Editing a minibinder against bacterial holo-[acyl-carrier-protein] synthase

Target sequence: MIKGIGVDIVSLNRIKNNLYPLSEKILSNREKEIFNNLESERRKIEFLGGRYAFKEALFKASKNPLGFEKITLDIDEDGSPLYEDKNVLVSISHEHDYVVAFVVILEE

Starting binder sequence: QSFYLDEEFLSPDARRVYREVKKEIRAAGSKAEKERILQEYADGRVAQLTTMAATVYNMLKEVVNQ

Modelled complex:
Amino acid sequence: MIKGIGVDIVSLNRIKNNLYPLSEKILSNREKEIFNNLESERRKIEFLGGRYAFKEALFKASKNPLGFEKITLDIDEDGSPLYEDKNVLVSISHEHDYVVAFVVILEE
Amino acid sequence: QSFYLDEEFLSPDARRVYREVKKEIRAAGSKAEKERILQEYADGRVAQLTTMAATVYNMLKEVVNQ
Repeated sequence: MIKGIGVDIVSLNRIKNNLYPLSEKILSNREKEIFNNLESERRKIEFLGGRYAFKEALFKASKNPLGFEKITLDIDEDGSPLYEDKNVLVSISHEHDYVVAFVVILEE
Repeated sequence: QSFYLDEEFLSPDARRVYREVKKEIRAAGSKAEKERILQEYADGRVAQLTTMAATVYNMLKEVVNQ
């Protein structure tokens, strides 16, 4: 059964214009490690935008006010998003200037 | 300054919501009332319908804690 659902859309232009200051405020330490090792600025913008959209969507789905830097959406060995709580389902999609994240929280 | 303290980073709709709720928080006479206003925002339909809802929440939380 579904406990909650959230969706958020983030402008990548807004991310691009403030890339590094935003990364410091939004990303967890683990996410900063991934971010810093990405090969291009475009990939950094998409990553930060995706993680930001995810954290916004998670807030809407859970109403849990955990700080952004305390939330980690990792990557698995295939490069797919990996979250610690298996009851939290995540999908992230990009379209040129936007990224959308969709979160579903299942009942335990 | 922190990104979350700069209103110009908010989308127009998110900025309007932030300013409206901030005004209510600043008018409140106690921290307990300020926290109640913040929680009502988080639980409300406005937060669900607005982009940057968590960002606005965190900025309002800073206002409550000043």

All structures and binding effects here are predictions, drawn from computer-built interfaces rather than measurements.

1. What do R45P and M52N do to the starting binder, our first parent? R45, in helix 3, has no steady target contact, while loop residue M52 brushes the target's D8, R14, Y52 and E56. The pair is predicted to be tolerated, without gain, so the parent stays. N52 hydrogen-bonds to target Y52, but binder T51 loses its bonds to target D8 and I9, perhaps cancelling any benefit.

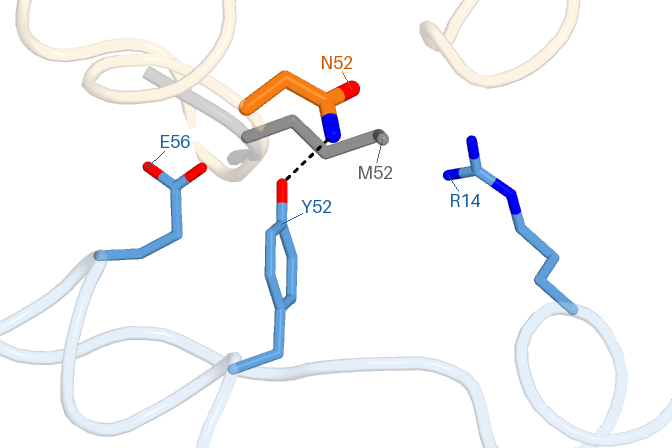
M52N near target R14, Y52 and E56, with the old side chain gray, the new one orange and target residues blue. Dashes in these pictures mark polar contacts in a single prediction; the text follows the consensus of the predictions, so the two can differ.

2. How does the binder take the loop edits F3H, F9Q and S11Y? F3 grazes target K25, while F9 makes a backbone hydrogen bond to target R14 and S11 lightly touches it. The mutant comes out far behind in the prediction. It has no reliable pose, so contacts cannot explain the loss.

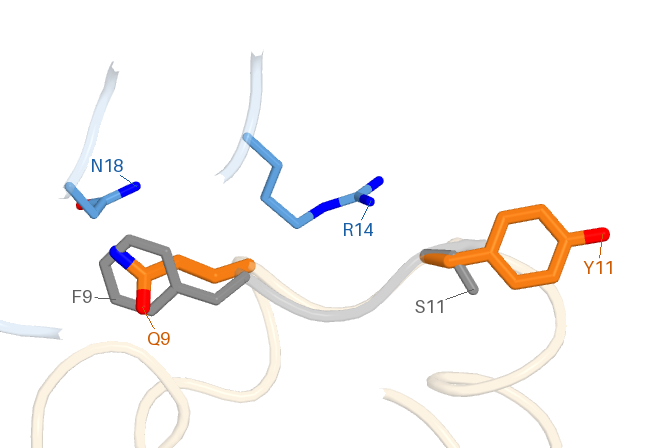
S11Y and F9Q laid onto the parent's pose, near target R14 and N18.

3. What about N58H and K61R, in helix 4? N58 just reaches target F68, and K61 makes no lasting contact. This mutant is more likely to bind, by the model, and becomes the parent. H58 packs against F68 and hydrogen-bonds to the backbone of target L66, though binder T51 loses its bonds to target D8 and I9. Since R61 remains out of contact, histidine's polar ring is the likelier contributor.

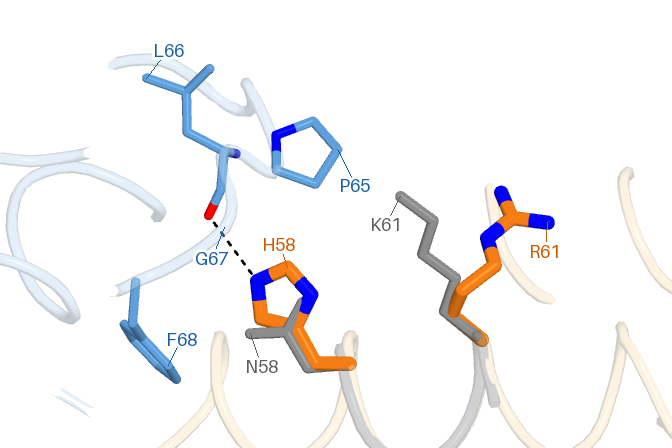
N58H and K61R, with target P65, L66, G67 and F68.

4. What happens with tyrosines in the loops, F3Y and T51Y? F3 now rests on target F68, and T51 skims target D8, I9 and K60. The pair is predicted to be damaging and is dropped. Y3 lies against target E69 instead, and Y51 packs on I9. Giving up the aromatic contact with F68 may cost more than the new packing returns.

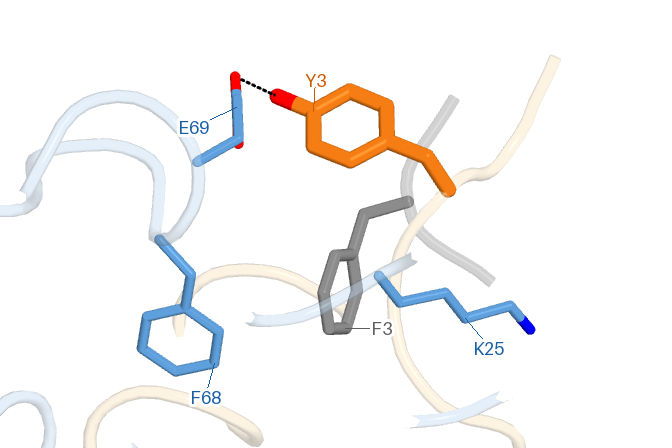
F3Y beside target K25, F68 and E69.

5. Where do A47E and Y57I lead? A47, in helix 3, grazes target F59 and K60, and Y57, in helix 4, packs on target F59 and P65. The mutant is much less likely to bind, by the model. E47 makes no steady contact, and I57 keeps only F59, probably lacking the reach for P65. Binder F9 and Q48 also lose their bonds to target R14 and K60, and binder R15 comes near the like-charged R14.

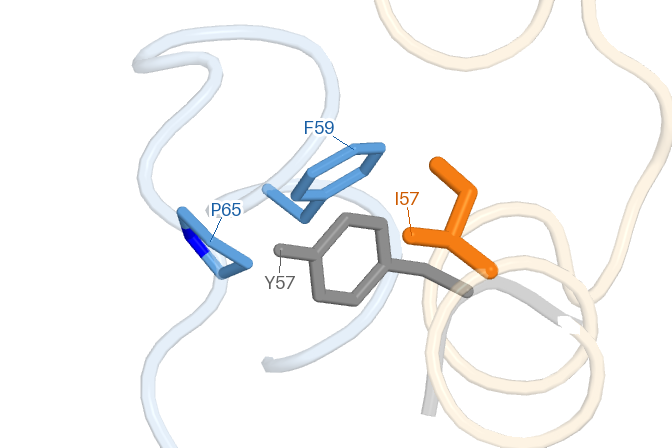
Y57I beside target F59 and P65.

6. How do S11D, D43Q and T50A fare? S11 brushes target R14, while D43 in helix 2 and T50 in a loop make backbone hydrogen bonds to target K63 and K60, respectively. The set is predicted to be severely damaging. No dependable pose emerges, leaving the cause unclear.

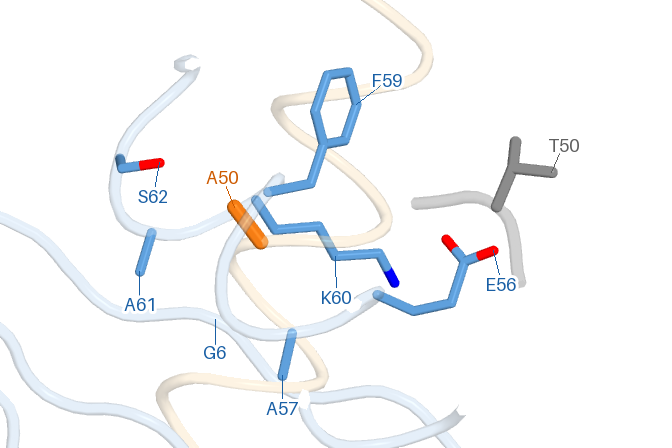
T50A laid onto the parent's pose, near target E56, F59 and K60.

7. What follows from L49R and M52G? L49, in helix 3, has no steady contact, and M52 now packs on target Y52. The mutant comes out ahead in the prediction, and both edits carry forward. R49 only grazes target K60, but the G52 backbone bonds to target D8, as does binder T51. Binder F9 and Q48 gain contacts, while D43 loses its bond to target K63. Glycine's flexibility may let the loop settle closer.

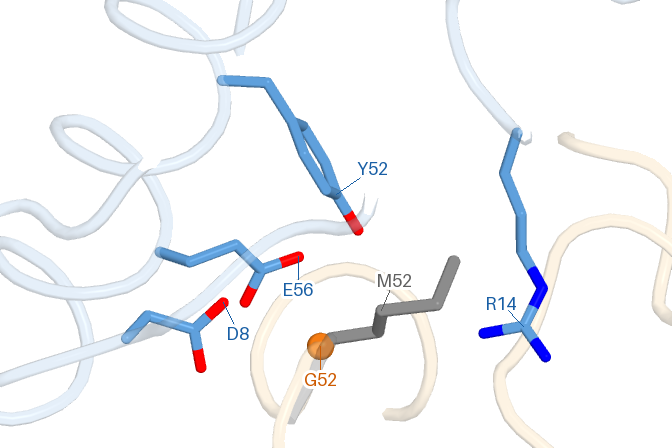
M52G among target D8, R14, Y52 and E56.

8. What is the effect of Y4I, A42L and T50I? The backbones of loop residues Y4 and T50 bond to target K25 and K60, respectively, and A42, in helix 2, scarcely reaches target F59 and K63. The trio is predicted to be advantageous and becomes the parent. I4 loses contact, I50 keeps its bond, and L42 packs on F59 and K63. Binder T51 trades its bond to target D8 for packing on I9. Leucine's longer nonpolar side chain is a plausible source of the gain, though it is not tested alone.

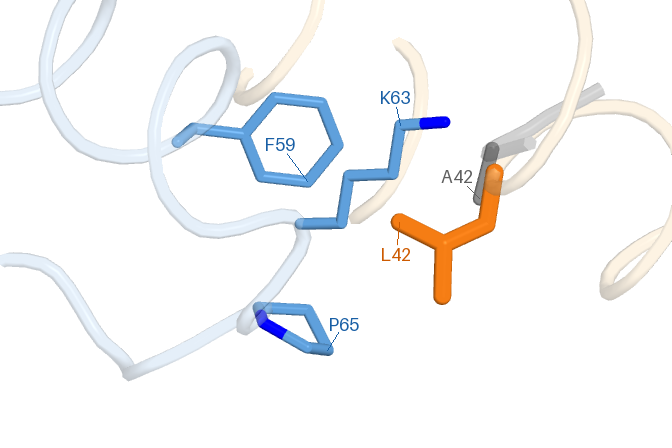
A42L beside target F59, K63 and P65.

9. What comes of L42Q with A53F? L42 lies against target F59 and K63, while A53, in helix 4, packs on F59 and bonds through its backbone to target E56. The prediction puts this mutant far behind. Q42 swaps its packing for a hydrogen bond to the K63 backbone. F53 adds contact with target K60, but binder G52 loses its bond to target D8. Lost nonpolar packing, or a bulky ring shifting the adjacent loop, could be responsible.

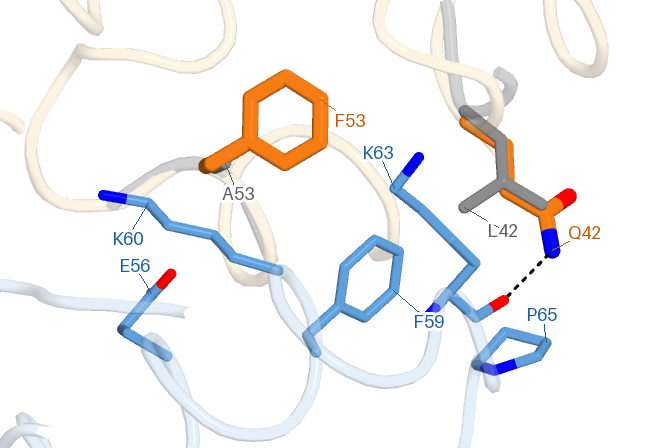
A53F and L42Q, with target E56, F59, K60, K63 and P65.

10. How does the interface respond to I50V and Y57G? I50 has a backbone bond to target K60, and Y57 spans target F59 and P65. By the model, the mutant is far less likely to bind. V50 keeps its bond, whereas G57 has no steady contact. As in mutant 5, losing the tyrosine ring is the main suspect, and glycine may also loosen the helix.

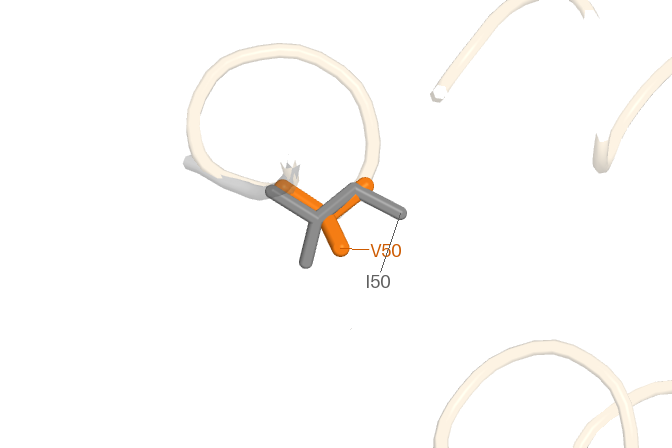
I50V, with no target residue close enough to be drawn.

11. What changes with S2P and I4Y, in the opening loop? S2 grazes target K25, and I4 has no lasting contact. The mutant comes out about level in the prediction, and the parent stays. P2 still grazes K25, and Y4 regains its backbone bond there. That bond seems to matter little, suggesting that Y4I did not drive the gain in mutant 8.

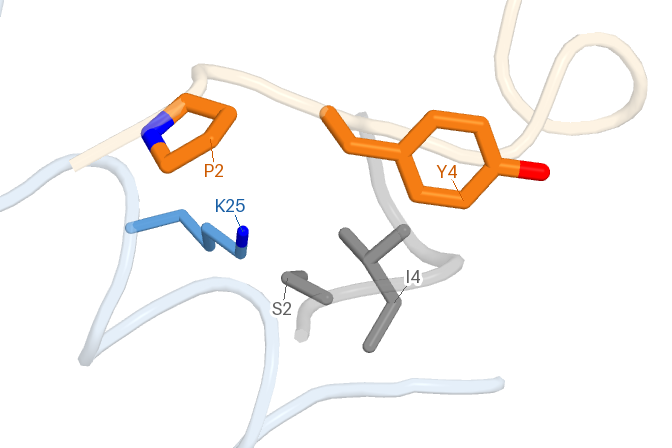
I4Y and S2P near target K25, with the old binder laid onto the new pose.

12. And the smaller side chains of L5V and K23A? Loop residue L5 lightly touches target L22 and F68, while K23, in helix 1, makes no steady contact. Both together are predicted to be tolerated, with no advantage, and are not kept. V5 brushes target L22 and K25, and binder F3 and I4 pick up contacts. These positions appear peripheral.

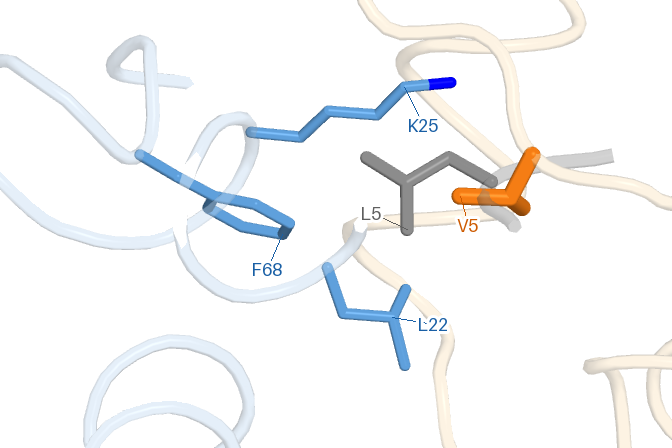
L5V near target L22, K25 and F68.

13. What do F9Y, Q48E and T55M bring? F9 packs on target L22 and Y52 and has its backbone bond to R14. Q48 packs on target K60 and bonds to its backbone, and T55, in helix 4, hydrogen-bonds to target Y52 and E56. The mutant is less likely to bind, by the model. Y9 packs on target N18 and L22 but loses R14, and E48 leaves K60 for a salt bridge with target K63. M55 packs on target I26, Y52 and F68, keeping only its backbone bond to E56. The lost hydrogen bonds may outweigh these additions.

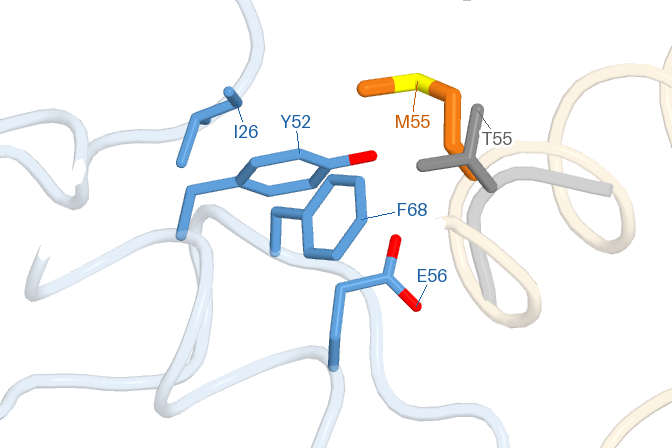
T55M among target I26, Y52, E56 and F68.

14. How about F9L, Y41F and H58Y? F9 contacts target R14, L22 and Y52, and Y41, in helix 2, has no steady partner. H58 packs on target P65 and F68 and bonds to the L66 backbone. This mutant comes out behind in the prediction. Y58 keeps those contacts and adds target G67, F41 stays out of contact, and L9 retains its packing but loses the R14 bond. That loss is one possible cause.

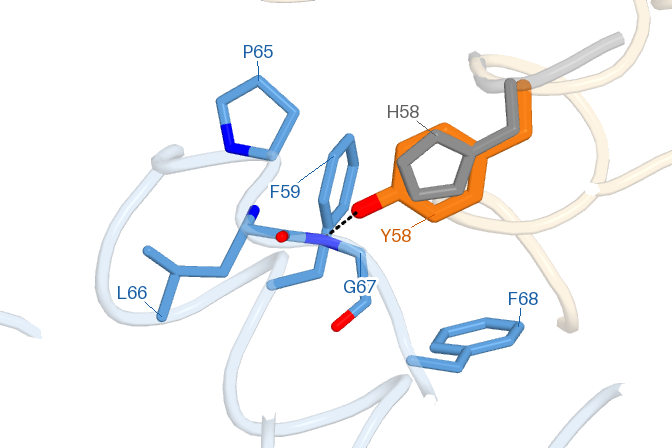
H58Y beside target F59, P65, L66, G67 and F68.

15. What results from I4L, L10Y and Y57N? I4 has no steady contact, loop residue L10 makes a backbone bond to target R14, and Y57 covers target F59 and P65. The combination is predicted to be highly damaging. L4 packs on target K25, Y10 only grazes R14, and N57 retains just F59. Every replacement of Y57 loses P65 and accompanies a large drop, which implicates the tyrosine, although other edits always come along.

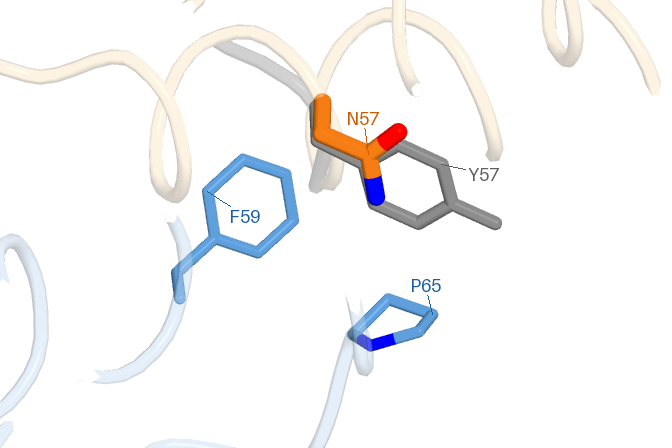
Y57N beside target F59 and P65.

16. What if H58Y is paired with T51S? T51 packs on target I9, and H58 contacts target P65, L66 and F68. The mutant is, by the model, less likely to bind. S51 trades packing for a bond to the I9 backbone, and Y58 again adds target G67. Threonine's missing methyl group may matter, but both H58Y mutants fall behind despite extra contacts, so tyrosine may simply suit this site less well.

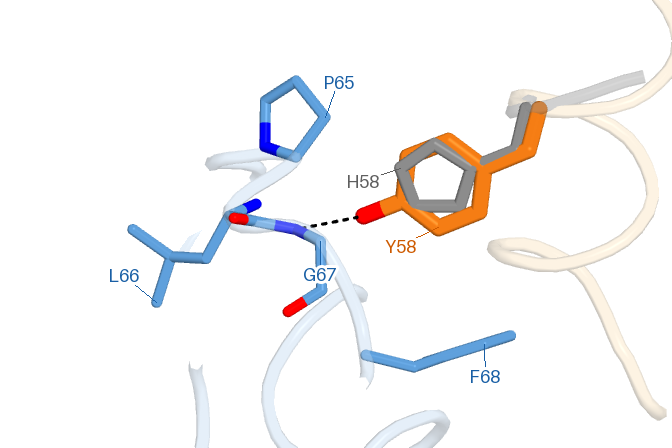
H58Y with target P65, L66, G67 and F68.

The best design is mutant 8, which carries Y4I, A42L, L49R, T50I, M52G, N58H and K61R. It comes out far ahead of the start in the prediction, with a confidently modelled interface.

Final binder sequence: QSFILDEEFLSPDARRVYREVKKEIRAAGSKAEKERILQEYLDGRVAQRITGAATVYHMLREVVNQ

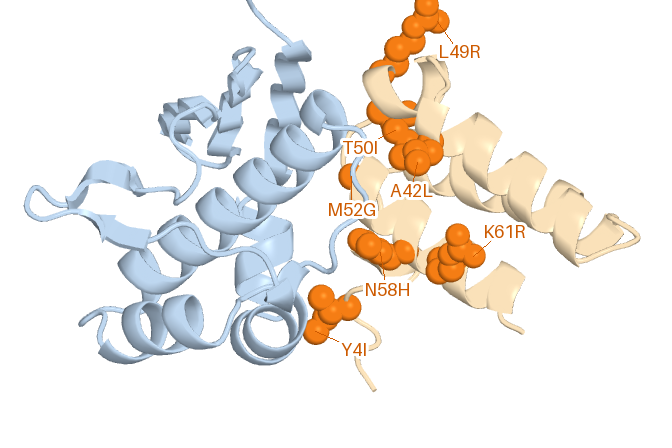
The final complex, with the target pale blue, the binder pale orange and side chains that differ from the start as orange spheres.

What does this target want? The predictions favor covering its F59, P65 and F68 with small alanines at binder positions 53 and 54, a tyrosine at 57, a histidine at 58 and a nonpolar leucine at 42. They also favor a polar network, with binder T55 bonding to target Y52 and E56, Q48 and the I50 backbone to target K60, and a flexible G52 to target D8. Binder T51 rests on target I9, and F9 packs on target L22 and Y52 while its backbone and that of L10 hold target R14.

Because edits come in groups, these preferences are inferences. The predictions argue most strongly against shrinking binder Y57, and also against pairing a polar residue at 42 with bulk at 53, or trading the hydrogen bonds of positions 9, 48 and 55 for other contacts.